Sequence edits in a nanobody against a Halopseudomonas YecA family protein

Target, a YecA family protein from Halopseudomonas: MHVFGIVLEDGEEGFFEDEHPRYLFLYEGLLSEVAEKLSVPALKSFDGFSKAEEIANENADSNDTIAWLSAYNDARDSCEPVWFDASEALGAVMPIKESIQQSLDESPDDNIEYLIESLEVLIEILASANERKSKFCMALM

Starting nanobody: QVQLVESGGALVQPGGSLRLSCAASGFTGRFEASRWYRQAPGKEREWVAGMEYDGSRTSYEDSVKGRFTISRDDARNTVYLQMNSLKPEDTAVYYCNVEAVEDYWGQGTQVTVSS

Predicted complex (target, then binder):
């Protein structure tokens, strides 16, 4: 089971509950689609470990899950995360959330309602990190 | 509310082919995993094939490797099982299973391989 969580450079806690980053994982495609429409960065573009994924794909057969995960974990352990400014992410996530809220108002969906709550929690975490001058990255886990 | 509806089950001769479909409704995200199970009469349900969220990592039970292919059409929110070179021992009710916010199951579709 995967989640798309947040890692804070200063070591503070991100999400307290797995449901919010779980929804960010499940709806990553929708979030990217909305980001593209709005011409803002996709949430996935803040993944601090996308280089590790590339290395794993180059060094292991993706159909061999055990070998791929081993290569991915090795790559993550040997590399510093790519860190991003929380203010840049806020500039993307806030309009993405507002756009999805408009769609929810037109066509109610309980799962989309929870996704919006997950984005609100993410915005709170990013706002706090920005105030503390901590960088962040997203991470597939 | 999420619903899965399987279709495509039929009676076929040994060596024949079938394509099973599993259409999902009530969920607009991606699936963490998509799976096919089957249950022959008097037996327990067994895993047949699985596919990870990115569609590139697939796995198969040994007796179906090379004959069955799991696939997905994201635009239609539908999972498929292409079954080739069917054998009498493939006779079963086939169930779609997807993992998303929860685990969801379809009602099953009957496949019968008989001469």

All structures and effects of edits described here are computed predictions, not measurements.

1. The first candidate changes binder Phe27 to Leu and Arg30 to Asn, both in CDR1. Phe27 rests on target Tyr27, while Arg30 lies against target Phe25 and Leu26, hydrogen bonds to their backbone and forms a salt bridge with target Glu28. The modelled interaction gets much weaker. No reliable pose emerges, perhaps because the smaller side chains cover this target helix poorly.

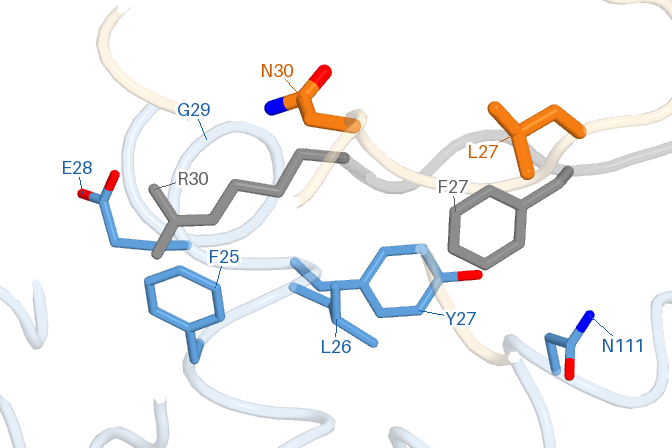
Phe27 to Leu and Arg30 to Asn near target Phe25, Leu26, Tyr27 and Glu28, with old side chains gray, new ones orange and target residues blue. Here and below, any dashes link polar atoms that lie close in one sampled model; the text goes by what most predictions agree on, which may be fewer bonds.

2. Back on the starting design, Arg30 to Lys alters only the partner of target Phe25, Leu26 and Glu28. The modelled interaction weakens. Lysine keeps the packing, the salt bridge and the backbone bond to Leu26, but loses the hydrogen bond to the Phe25 backbone. Arginine's guanidinium group therefore seems to supply more than charge.

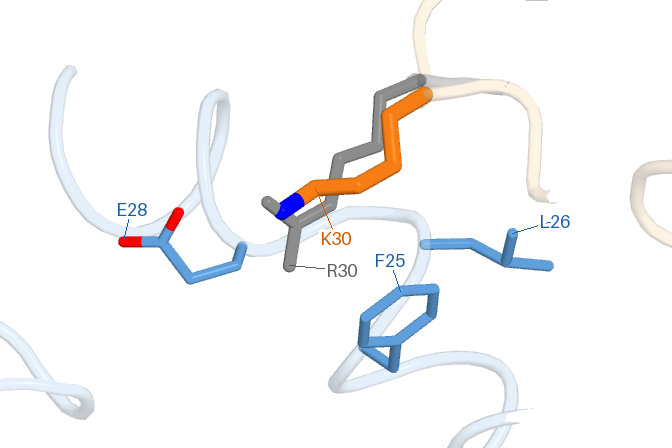
Arg30 to Lys beside target Phe25, Leu26 and Glu28.

3. In CDR2, Tyr53 to Ser comes with Ser56 to Ile. Tyr53 sits against target His2 and Phe25, and Ser56 grazes target Ser62 and Asn63. The result is a far weaker modelled interaction, with no dependable placement. Loss of the aromatic ring is a plausible cause, though the edits are not separated.

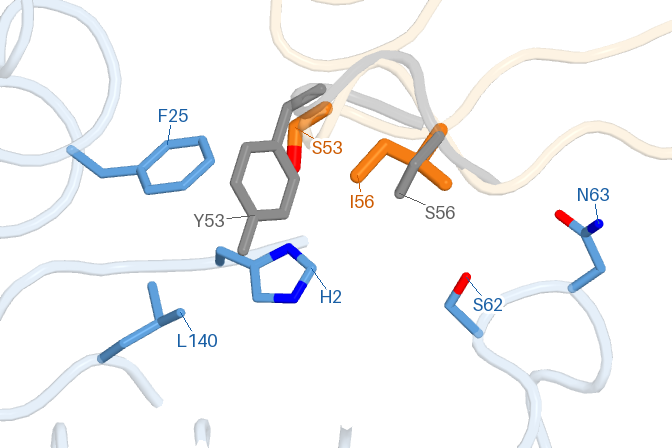
Tyr53 to Ser and Ser56 to Ile, overlaid on the earlier pose, near target His2, Phe25, Ser62 and Asn63.

4. This candidate pairs Glu32 to Phe in CDR1 with Val101 to Pro in CDR3. Glu32 touches target Met1 and Phe25, hydrogen bonds to target His2 and forms a salt bridge with target Arg22; Val101 contacts target Tyr23 and Leu26. The modelled interaction weakens sharply, and the pose is uncertain. Phenylalanine cannot make glutamate's polar bonds, and proline may distort the loop.

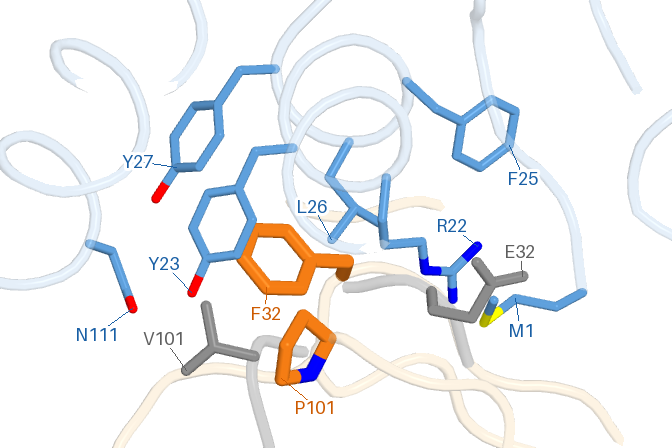
Glu32 to Phe and Val101 to Pro near target Met1, Arg22, Tyr23 and Leu26.

5. Arg30 to Leu, Ser56 to Thr and Thr58 to Ser come together. Arg30 bonds to the target helix at Phe25, whereas the two CDR2 residues only brush the area around target Asn63. A weaker modelled interaction follows, without a trustworthy pose. Leucine's lack of charge and side-chain hydrogen bond donors may matter more than the two conservative edits.

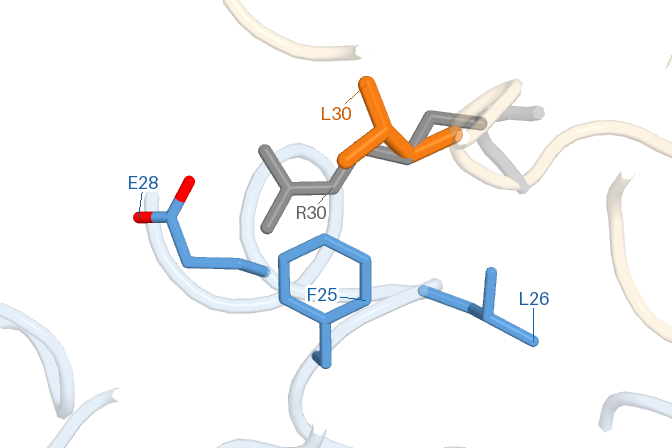
Arg30 to Leu beside target Phe25, Leu26 and Glu28.

6. The edits are Arg30 to Lys, Glu32 to Phe and Arg57 to Lys. Arg30 and Glu32 pair with target Glu28 and Arg22, and Arg57 in CDR2 leans on target Trp68. The modelled interaction is about unchanged, so the starting design remains the running best. The binder sits differently, with Phe32 against target Leu26 and Tyr27 and both lysines making only faint contact. New hydrophobic packing may offset the lost polar bonds.

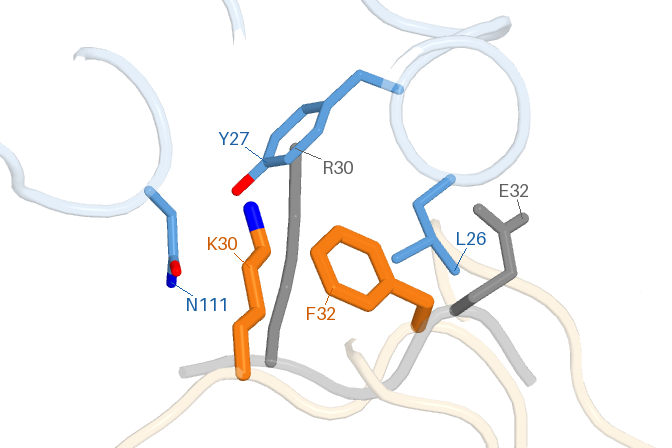
Glu32 to Phe and Arg30 to Lys near target Leu26, Tyr27 and Asn111, with the old binder overlaid on the new pose.

7. Glu32 to Tyr, on its own, replaces the carboxylate that bonds to target His2 and Arg22. The modelled interaction becomes far weaker. The binder cannot be placed with confidence, which suggests that a bulky neutral ring fits this polar site badly, even with a hydroxyl.

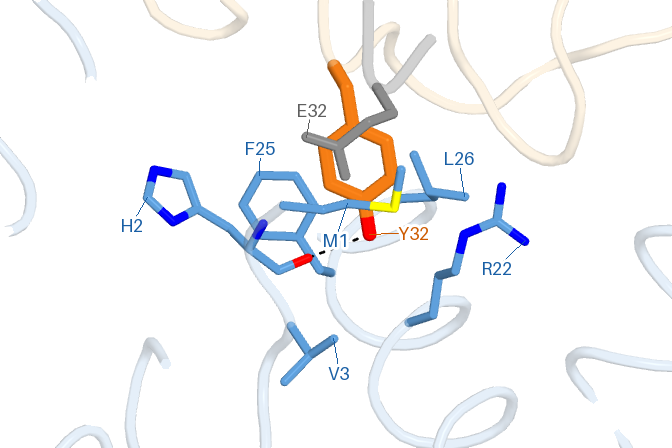
Glu32 to Tyr among target Met1, His2, Arg22 and Phe25.

8. Thr28 to Arg and Gly29 to Ala in CDR1 accompany Arg57 to Asp. Thr28 skims target Tyr27 and Ile112, Gly29 skims target Leu26 and Tyr27, and Arg57 contacts target Trp68. Here the modelled interaction gets weaker. Arg28 gains a salt bridge to target Asp109 and packing on target Ile112, and Ala29 settles against target Leu26 and Tyr27. However, the pose shifts: Asp57 leaves Trp68, binder Phe27 loses its packing, and Glu32 loses target Met1 and its bond to the His2 backbone. These losses appear to outweigh the gains.

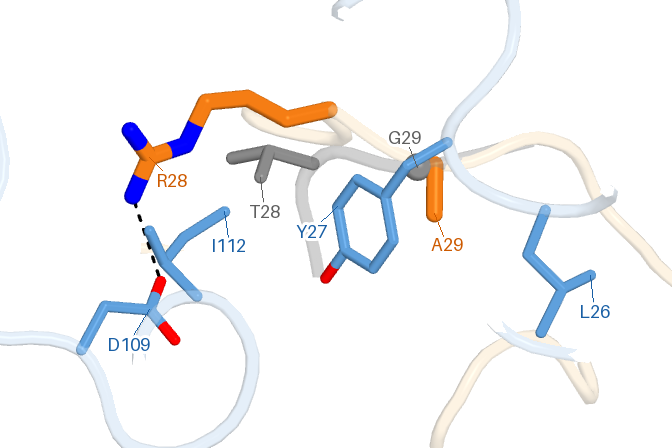
Thr28 to Arg and Gly29 to Ala near target Leu26, Tyr27, Asp109 and Ile112.

9. Glu32 to Gln and Arg57 to Trp change the partners of target Arg22 and Trp68, respectively. The modelled interaction is much weaker, with no clear pose. Glutamine has nearly glutamate's shape, so the missing charge is a likely cause, although the large tryptophan could also contribute.

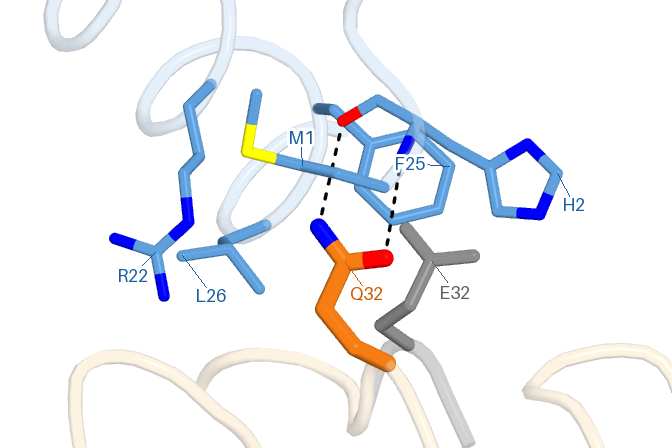
Glu32 to Gln near target Met1, His2 and Arg22.

10. Phe27 to Tyr adds a hydroxyl to the binder ring that rests on target Tyr27. The modelled interaction gets stronger, and this candidate becomes the running best. The new tyrosine only lightly touches target Leu26, Tyr27 and Asn111, so the contacts do not explain the gain.

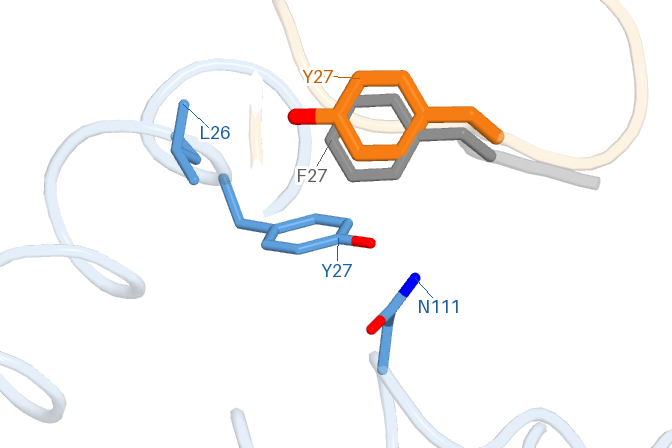
Binder Phe27 to Tyr beside target Leu26, Tyr27 and Asn111.

11. With binder Tyr27 carried forward, Glu99 to Asp shortens a CDR3 side chain that forms a salt bridge with target Arg22. The modelled interaction holds roughly level, and the edit is not kept. Aspartate scarcely reaches Arg22, suggesting that this particular bridge contributes little.

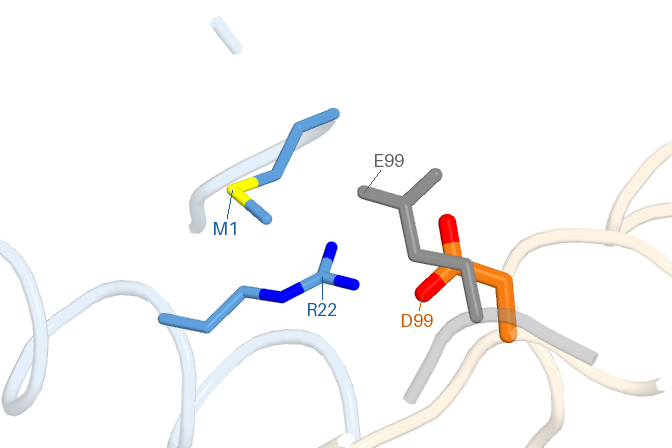
Glu99 to Asp near target Met1 and Arg22.

12. Binder Tyr27 to Phe is combined with Arg30 to Thr and Tyr53 to Lys. The tyrosine at 27 makes only glancing contacts, Arg30 bonds to target Phe25 and Leu26, and Tyr53 covers target His2 and Phe25. The modelled interaction weakens greatly, leaving the pose unresolved. Undoing the earlier gain while replacing two partners of Phe25 probably compounds the cost.

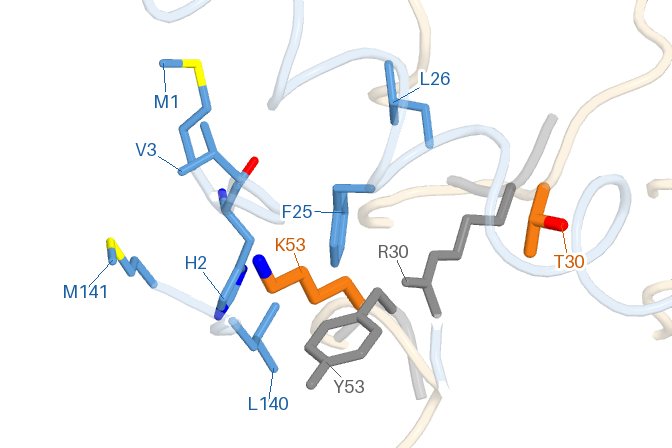
Arg30 to Thr and Tyr53 to Lys, overlaid on the earlier pose, near target His2, Phe25 and Leu26.

13. Arg30 to Lys, Glu32 to Phe and Arg57 to Lys return, now alongside binder Tyr27. Arg30 holds target Phe25 and Leu26, Glu32 bonds to target His2 and Arg22, and Arg57 meets target Ser62 and Trp68. This time the modelled interaction is far weaker, and no convincing pose appears. The comparison is now with a stronger design, and the alternative pose of candidate 6 may also be fragile.

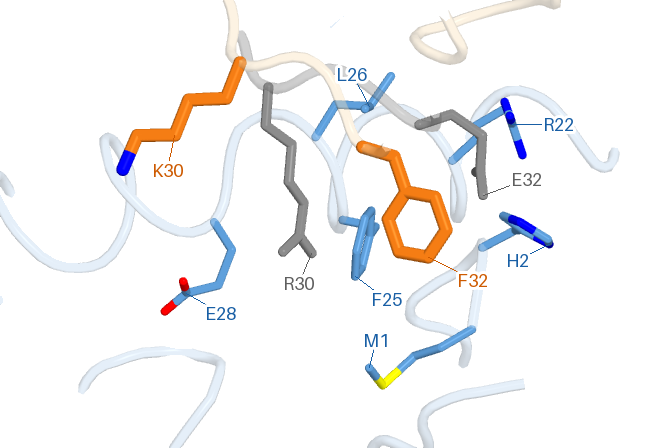
Glu32 to Phe and Arg30 to Lys near target His2, Arg22, Phe25 and Glu28.

14. Glu32 to Leu puts a nonpolar side chain of similar size where glutamate bonds to target His2 and Arg22. A much weaker modelled interaction results. Leucine lies against target Phe25 and Leu26 but makes none of the polar bonds, and binder Glu99 also loses its bridge to Arg22. Packing alone seems unable to replace this network.

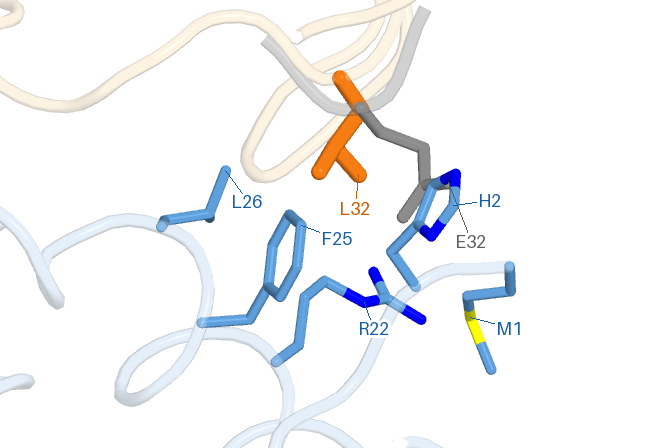
Glu32 to Leu among target His2, Arg22, Phe25 and Leu26.

15. This candidate carries Glu32 to Phe, Tyr53 to Phe and Arg57 to Lys. Glu32 and Tyr53 share target His2 and Phe25, while Arg57 touches target Ser62 and Trp68. The modelled interaction weakens steeply, with no settled pose. Losing Glu32 could suffice to explain this, so little is learned about the Tyr53 hydroxyl.

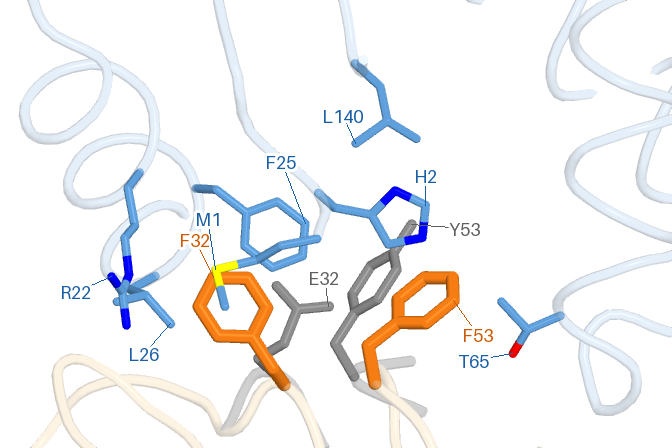
Glu32 to Phe and Tyr53 to Phe near target His2, Arg22 and Phe25.

16. Glu32 to Phe and Arg57 to Lys are joined by Val101 to Pro. The old residues' contacts include target Arg22, Trp68 and Tyr23, respectively. The modelled interaction ends up far weaker, and the binder's position is unclear. As in candidate 4, the lost carboxylate and a constrained CDR3 may both count.

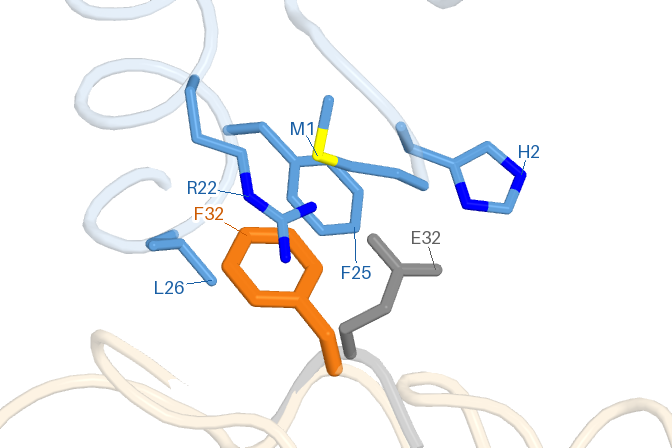
Glu32 to Phe, overlaid on the earlier pose, near target Met1, His2 and Arg22.

17. Ser56 to Asn, Arg57 to Val and Val101 to Thr span CDR2 and CDR3. Ser56 grazes target Ser62 and Asn63, Arg57 lies on target Ser62 and Trp68, and Val101 on target Tyr23. The modelled interaction strengthens, and all three edits enter the running best. Asn56 makes little contact, and Val57 meets target Thr65. Thr101 keeps Tyr23, touches target Leu26 and hydrogen bonds to target Asn111. A hydroxyl on a valine-like shape plausibly helps, though its effect is not isolated.

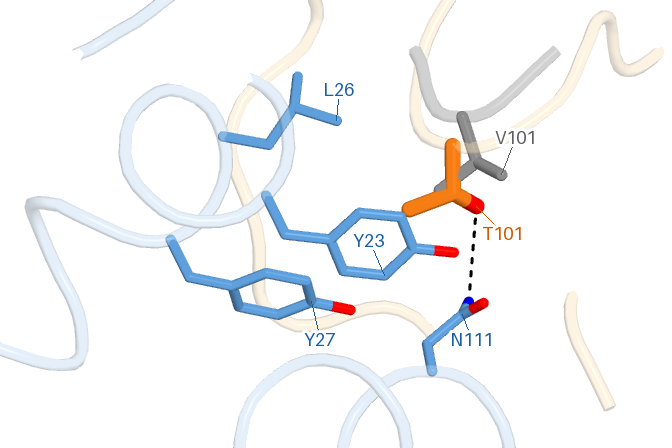
Val101 to Thr beside target Tyr23, Leu26 and Asn111.

18. Thr28 to Trp is paired with Glu52 to Ser in CDR2. Thr28 brushes target Tyr27, Leu30 and Ile112, and Glu52 has no consistent target contact. The modelled interaction grows stronger, and both edits are kept. Trp28 only skims target Tyr27, Leu30 and Asp109, and Ser52 finds no steady partner. Arg30 loses its intermittent bridge to target Glu28, and Thr101 its packing on target Leu26, so the contacts leave the gain unexplained.

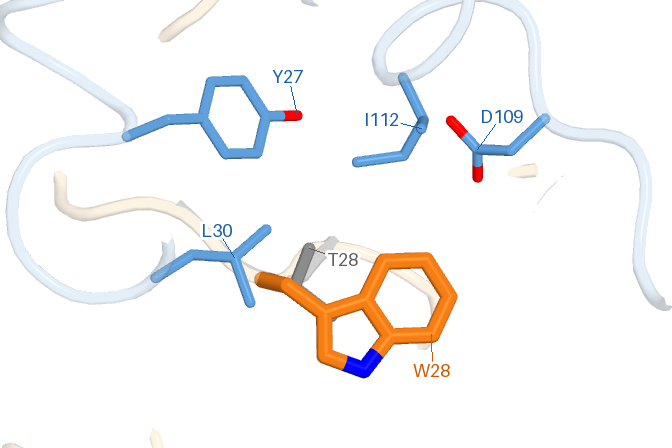
Thr28 to Trp near target Tyr27, Leu30, Asp109 and Ile112.

Candidate 18 is the best overall, with a far stronger modelled interaction than the start and a confidently predicted interface. It carries Phe27 to Tyr, Thr28 to Trp, Glu52 to Ser, Ser56 to Asn, Arg57 to Val and Val101 to Thr.

Final nanobody: QVQLVESGGALVQPGGSLRLSCAASGYWGRFEASRWYRQAPGKEREWVAGMSYDGNVTSYEDSVKGRFTISRDDARNTVYLQMNSLKPEDTAVYYCNVEATEDYWGQGTQVTVSS

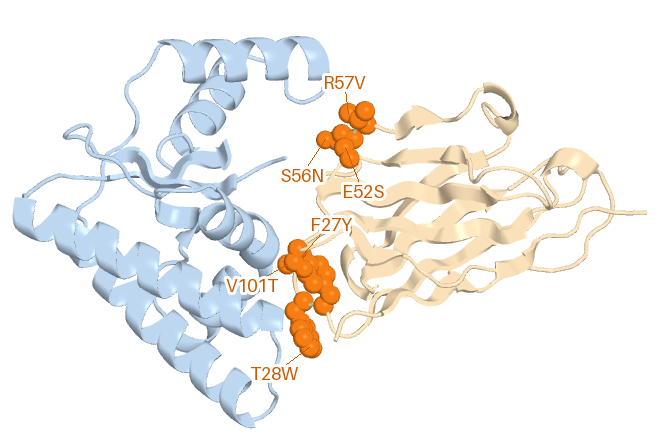
The final complex, with the target pale blue, the binder pale orange and side chains that differ from the start as orange spheres.

The predictions favor a binder that engages the target's Met1 and His2 together with its helical stretch from Arg22 to Tyr27. They favor glutamate at binder position 32, bonding to target His2 and Arg22, and arginine at 30, bonding to the target's Phe25 backbone. Tyrosine is preferred to phenylalanine at binder position 27, where it finally rests on target Tyr27. The backbone of binder Ala100 also holds target Arg22, while position 99 accepts either acidic residue.

On the looser evidence of combined edits, the predictions favor tyrosine at binder position 53 over target His2 and Phe25, and threonine at 101 against target Tyr23 and Asn111. Binder positions 28, 52, 56 and 57 leave room for variation. The predictions argue against neutral replacements for Glu32, shorter side chains in place of Arg30, and added edge contacts that displace the central bonds. Proline at 101 is also suspect, though it appears only alongside the loss of Glu32.